Side-chain changes in a minibinder against SdhE

The target was the FAD assembly factor SdhE from a Gammaproteobacteria bacterium: MDETKAAARADCERVRWRSRRGMLELDLLLVGFADKRYATLPAGLQADYRALLACDDWVVLDWLRERESPPQRLGAVVEAIREFNRGRLEP

The starting design was a 76-residue minibinder: SRERRREQLRLIRAYARNARDYGRENGGGFEEYERAAERYYREAYRASSDEEAERAYREASRVYRAFLEEVLRRRQ

Predicted structure:
């Protein structure tokens, strides 16, 4: 029980660390999501987000900006990030 | 570790650059974010332990998050 909570906390902390990419436009999309939404995602979407973080920054940005379609497996998590950010980044 | 410390330094430098570039492109008003990130970069660079560097990184990250929130606020 304590080990399960510790593992979940460690996972969230690692994800927050990895979500800070140093690229402004990507950080605007990921940092708040990682801090506020990731912990409440179903485990399957959490795993998809972790897989997304392993992808190249420019590729991820293209998916999030709808310039390219994500792989089918990442579609739901990409949409979750877009939904979290809707109305916050529109010019 | 050395790799972790190197990545922390890279990120803090990116934070300062992002604040500078955004401010220059958007009428100014973000200079204090750049200055704070530059200060924390120097603290992390000069740190005598990984824990000192980590503290500087956490402070730089806190400032950067405030910068990101301000950018988002202005776009609304």

The site ran from the target's helical W17, through a loop spanning R20 to M23, to a helical stretch bearing L24, E25, D27, L28, V31 and D35, with R88 at one edge. The binder faced it with its first and third helices. All structures and binding effects here were computed, and only experiments could confirm them.

The first step introduced Q to L at position 8, Y to I at 22 and Y to I at 57, and predicted affinity was severely compromised. The binder's Y22 and Y57 had rested against target L24 and W17, while Q8 had no stable contact. The variant could not be placed reliably. Losing two aromatic rings may have mattered, and the starting sequence remained the working design.

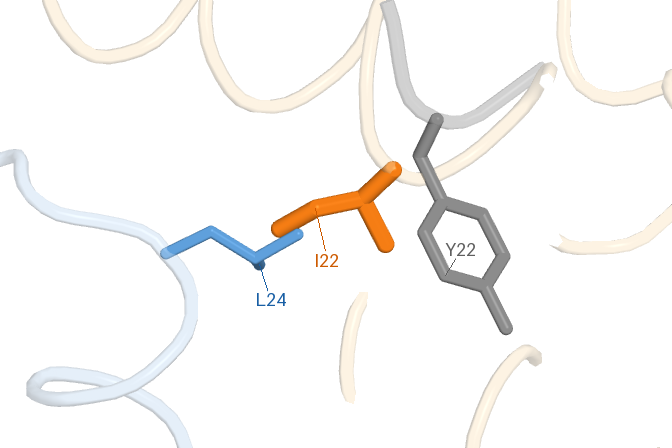
Y to I at position 22 near target L24, overlaid on the earlier pose, with the old side chain gray, the new one orange and target residues blue. These views use one predicted model apiece and draw its polar contacts as dashes; the text goes by what most predictions agree on, which may be fewer bonds.

With L to Q at position 68, V to P at 71 and Q to E at 76, the binder ended up binding far worse in the prediction. Its L68 had lain against target D27, L28 and V31, and V71 against L28, while Q76 only grazed the target. No dependable pose emerged. A polar group on this largely hydrophobic patch and a helix-breaking proline were both plausible causes.

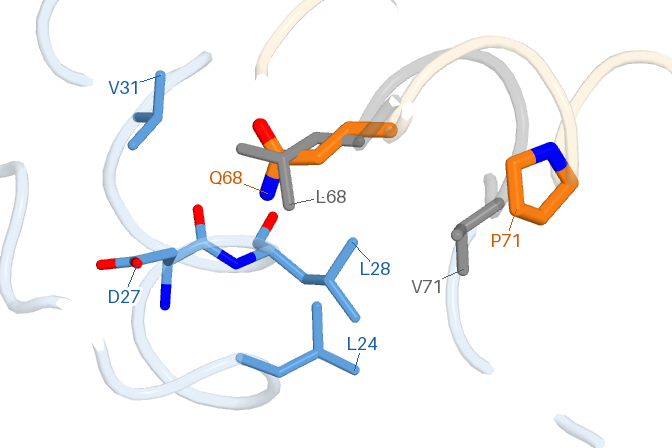
L to Q at position 68 and V to P at 71, overlaid on the earlier pose near target D27, L28 and V31.

Modelled binding after R to L at position 65 remained comparable. The arginine had formed a salt bridge with target D35 but also sat near the positive K36, whereas leucine only brushed target R20 and V31. Attraction and repulsion may have roughly cancelled. The substitution was not kept.

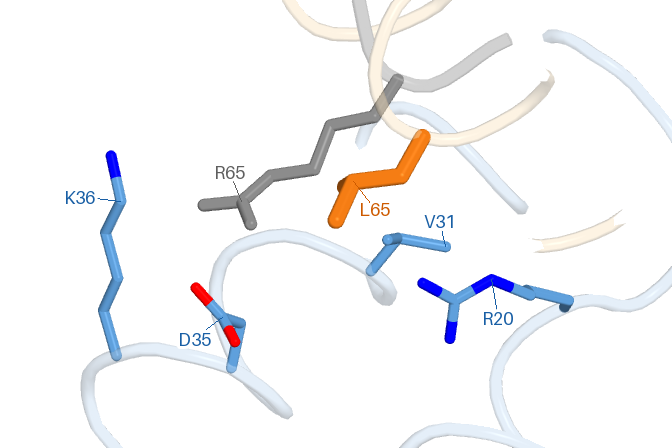
R to L at position 65, with target R20, V31, D35 and K36.

Introduced together, A to V at position 14 and R to E at 65 conserved predicted affinity. Valine met target G22 as alanine had, while glutamate replaced the bridge to D35 with a like-charge pairing. Elsewhere, binder L11 reached target W17 and binder S61 hydrogen-bonded to target R20, perhaps compensating. Neither substitution was retained.

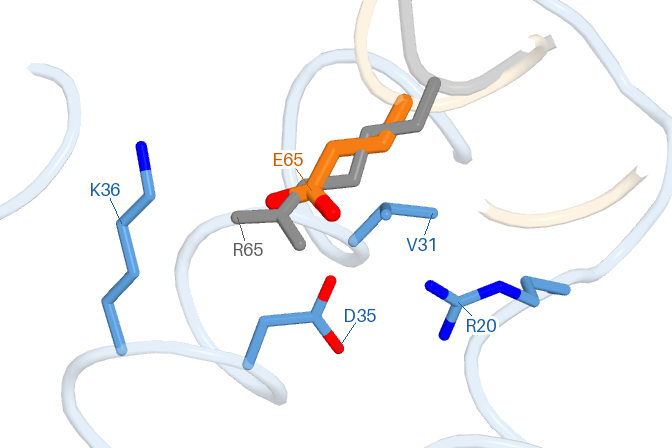
R to E at position 65, with target D35 and K36.

As for Y to F at position 57, the binder was predicted to bind better. Both rings packed against target W17, but binder L11 now also touched W17 and R20. Removing the hydroxyl may have let these surfaces settle closer together. This variant became the working design.

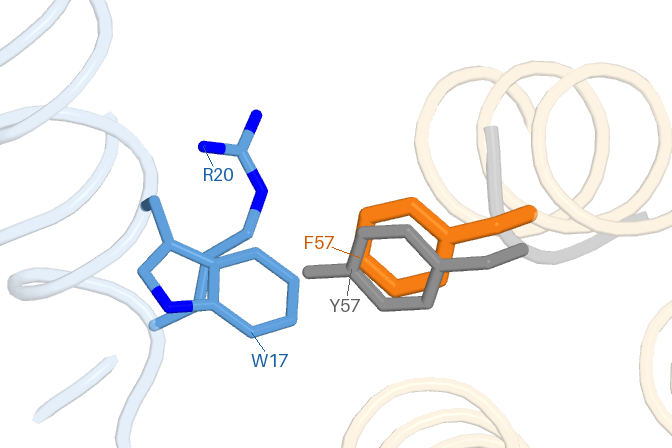
Y to F at position 57, with target W17 and R20.

Computed binding after L to V at position 72 and Q to H at 76 deteriorated sharply. Leucine had touched target L28, R88 and L89, and valine reached only the latter two, while histidine settled against R88. Valine's short, branched side chain, less suited to a helix, may have been responsible, though it was not tested alone.

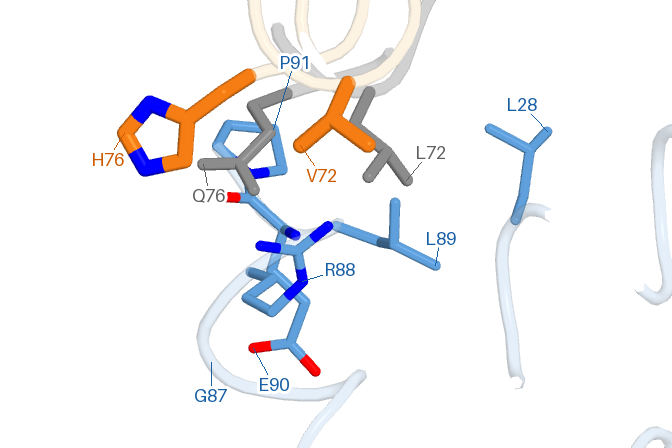
L to V at position 72 and Q to H at 76, with target L28, R88 and L89.

Introducing Y to D at position 64 and L to M at 72 improved predicted affinity. Aspartate gave up tyrosine's hydrogen bond and packing with target D27 and formed a salt bridge with R20, despite lying near D27's negative charge. Methionine retained only the contact with R88. Binder Y15 also gained a hydrogen bond to target R20, and binder L11 reached target R21. Closer engagement of this positive loop may have helped, and both substitutions entered the working design.

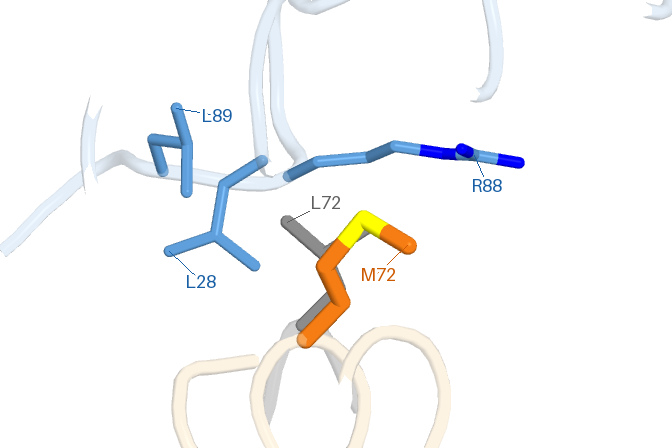
L to M at position 72, with target L28, R88 and L89.

With M to D at position 72, the binder was expected to bind far worse. Methionine had lain against target R88, and the variant had no trustworthy pose. Although opposite in charge to arginine, aspartate probably lacked the reach and nonpolar surface needed there.

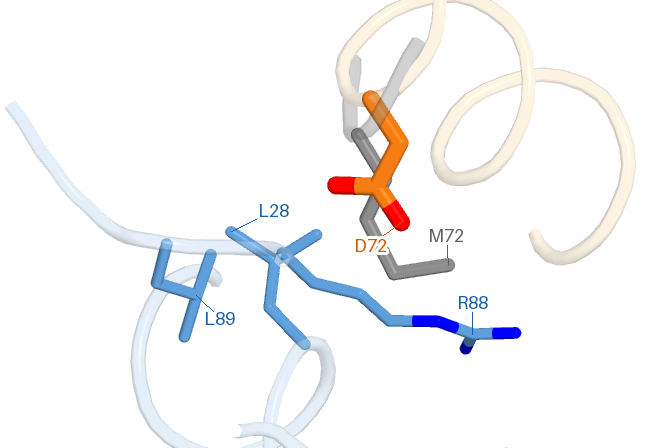
M to D at position 72, overlaid on the earlier pose near target L28, R88 and L89.

Predicted binding after R to E at position 10, S to D at 61 and M to E at 72 deteriorated greatly. The binder's E72 bridged to target R88 and touched L28, and its D61 pressed against target R20. However, position 10 lost its hydrogen bond to the backbone of target R21, and binder F57 left target W17. The new salt bridge apparently could not offset the losses.

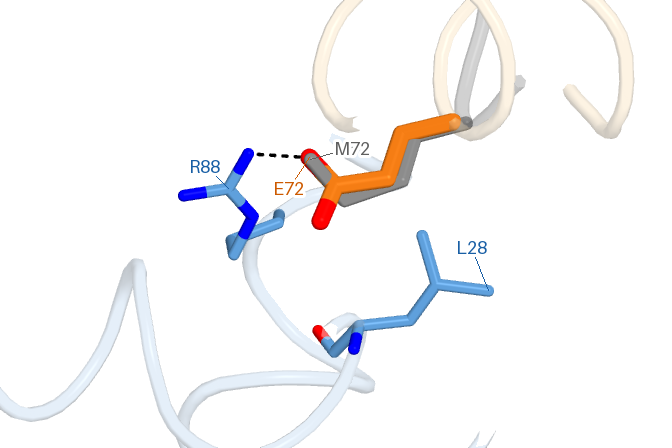
M to E at position 72, with target L28 and R88.

Introduced as a set, R to Y at position 4, Q to L at 8 and N to D at 18 severely compromised modelled affinity. Binder R4 and Q8 had by then been touching target W17, while N18 hydrogen-bonded to the backbone of target G22 and contacted L24. The variant's placement was uncertain. Aspartate lacks asparagine's side-chain hydrogen-bond donor, one possible explanation.

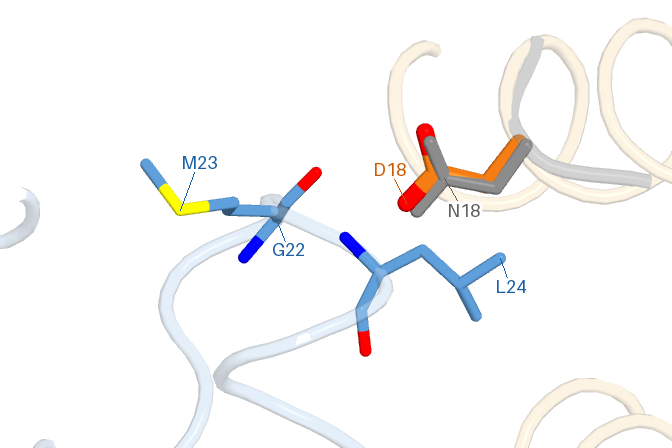
N to D at position 18, overlaid on the earlier pose near target G22 and L24.

As for F to Y at position 57 with D to Y at 64, the binder ended up with much weaker predicted binding. Position 57 stayed on target W17, and position 64 regained its contacts with D27 but lost the bridge to R20. Binder L11 and Y15 also let go of that arginine, suggesting that the hold on R20 mattered.

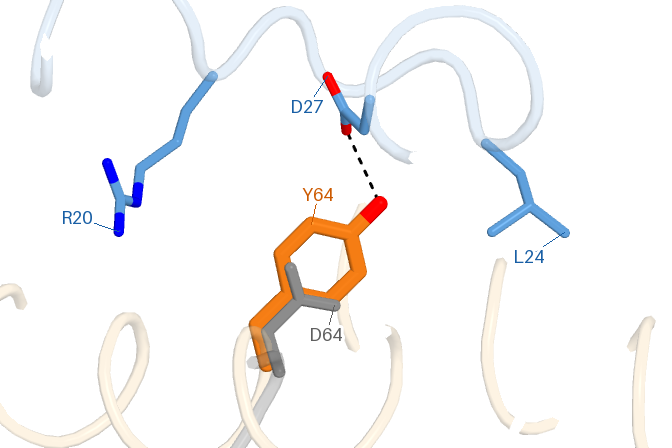
D to Y at position 64, with target R20 and D27.

Computed binding after Y to W at position 15 deteriorated. Tryptophan packed against target R20 where tyrosine had hydrogen-bonded to it, and binder R65 now lay near that same positive residue. Extra bulk seemed a poor replacement for the hydroxyl, so tyrosine stayed.

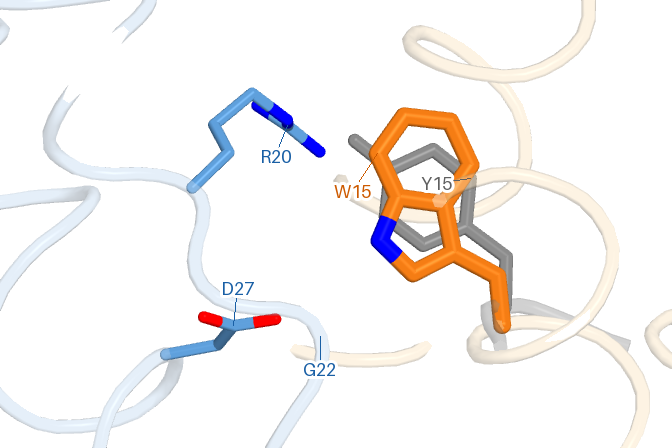
Y to W at position 15, with target R20, G22 and D27.

Introducing Q to F at position 8 and F to I at 57 cut predicted affinity heavily. Both positions still touched target W17, but binder R4 and E7 no longer did, and binder R10 lost its bond to the target backbone. The altered shapes around the tryptophan may have disturbed the first helix.

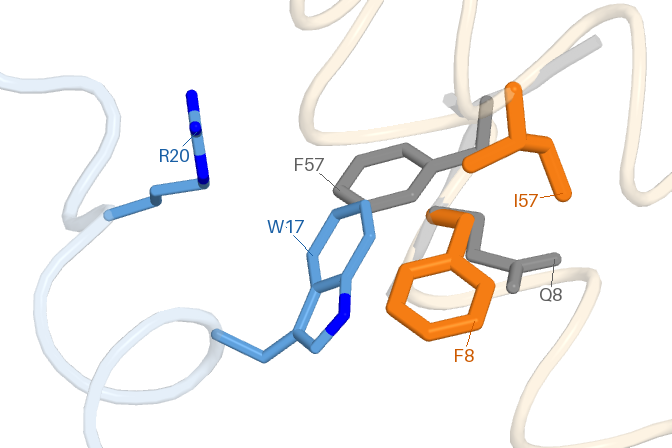
Q to F at position 8 and F to I at 57, with target W17 and R20.

With N to S at position 18, the binder bound far worse in the model. Asparagine's contacts with target G22 and L24 gave way to a hydrogen bond with R20. The pose shifted, and binder R10 and L11 lost their hold on the loop. This lone substitution suggested that asparagine kept the helix in register.

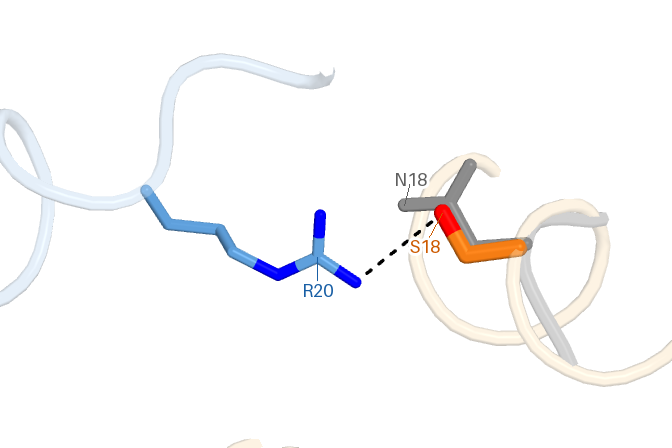
N to S at position 18 near target R20, with the old binder overlaid on the new pose.

Predicted binding after E to Q at position 7 and F to M at 67 fell steeply. The binder adopted a different pose, with position 7 moving from target W17 to L24 and L28. Methionine made no lasting contact where phenylalanine had covered L24. Either substitution could have upset the original arrangement.

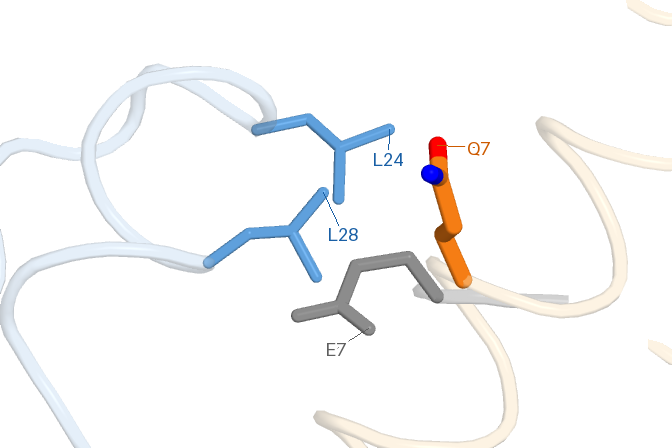
E to Q at position 7 near target L24 and L28, with the old binder overlaid on the new pose.

Introduced together, F to Y at position 57, S to D at 61 and R to V at 65 improved predicted affinity. Tyrosine stayed against target W17, and aspartate bridged to both R16 and R20, where serine had only grazed R20. Valine made light contacts, giving up both the bridge to target D35 and the repulsion from K36. Although binder Y15 and D64 lost their bonds to R20, the double bridge may have outweighed this. All three substitutions joined the working design.

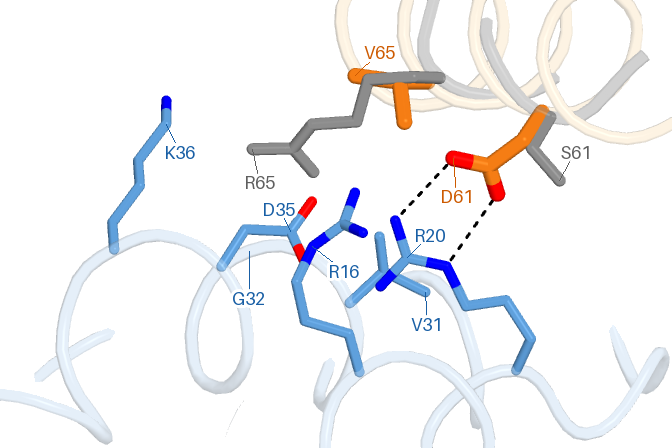
S to D at position 61 and R to V at 65, with target R16, R20, D35 and K36.

As for Y to H at position 57, the binder ended up far weaker in the prediction. Histidine still touched target W17, but binder R4 lost W17 and binder L11 lost target R21. The smaller, more polar ring probably supported this cluster less well.

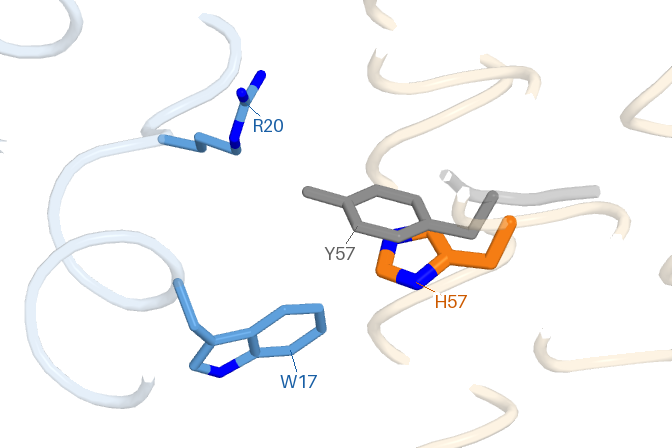
Y to H at position 57, with target W17 and R20.

Modelled binding after D to S at position 61 deteriorated. The bridges to target R16 and R20 vanished, and renewed bonds from binder Y15 and D64 to R20 did not make up the difference. This isolated reversal supported a contribution from aspartate in this background, and D61 stayed.

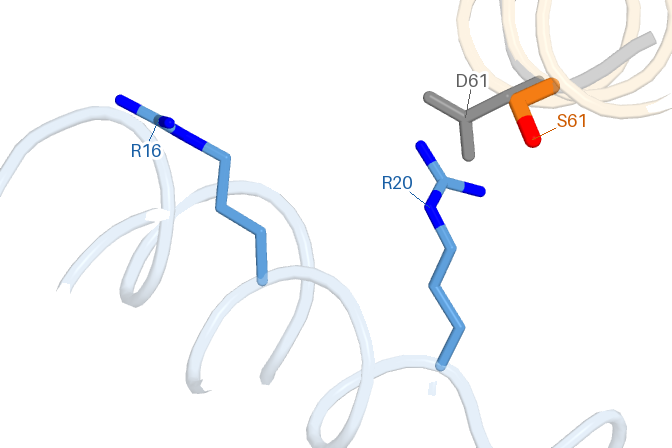
D to S at position 61, with target R16 and R20.

The best design overall carried D61, D64, V65 and M72, with tyrosine restored at position 57. It had a confidently modelled interface and was predicted to bind far better than the start: SRERRREQLRLIRAYARNARDYGRENGGGFEEYERAAERYYREAYRASSDEEAERAYREADRVDVAFLEEVMRRRQ

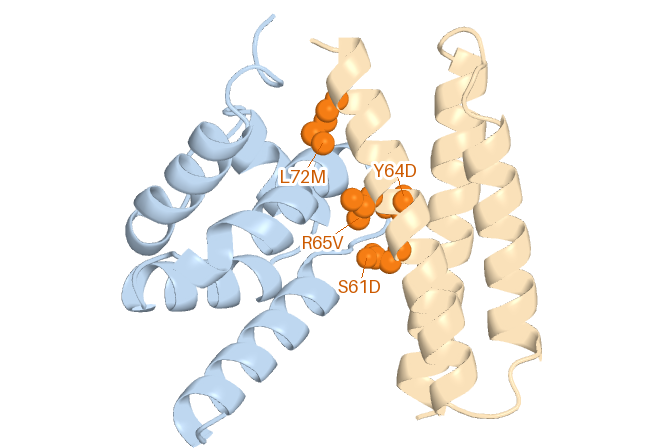
The final complex, with the target pale blue, the binder pale orange and side chains that differ from the start shown as orange spheres.

The predictions favored a binder that surrounded target W17 with its first helix, including L11, and a phenylalanine or tyrosine at position 57. Along the target loop, they favored asparagine at 18 to bond with the G22 backbone, and the best design also kept R10 against the R21 backbone. Aspartate at 61 suited target R16 and R20, while tyrosine was preferred over tryptophan at 15. Aspartate at 64 belonged to an improved variant but was never tested alone.

Hydrophobic F67, L68 and V71 covered target L24, L28 and V31, with methionine or leucine at 72 beside R88, whereas position 65 tolerated varied chemistry. The clearest substitutions to avoid in these predictions were serine at 18, histidine at 57 and aspartate at 72. An added salt bridge was no guarantee of better predicted binding when packing or backbone hydrogen bonds were lost with it.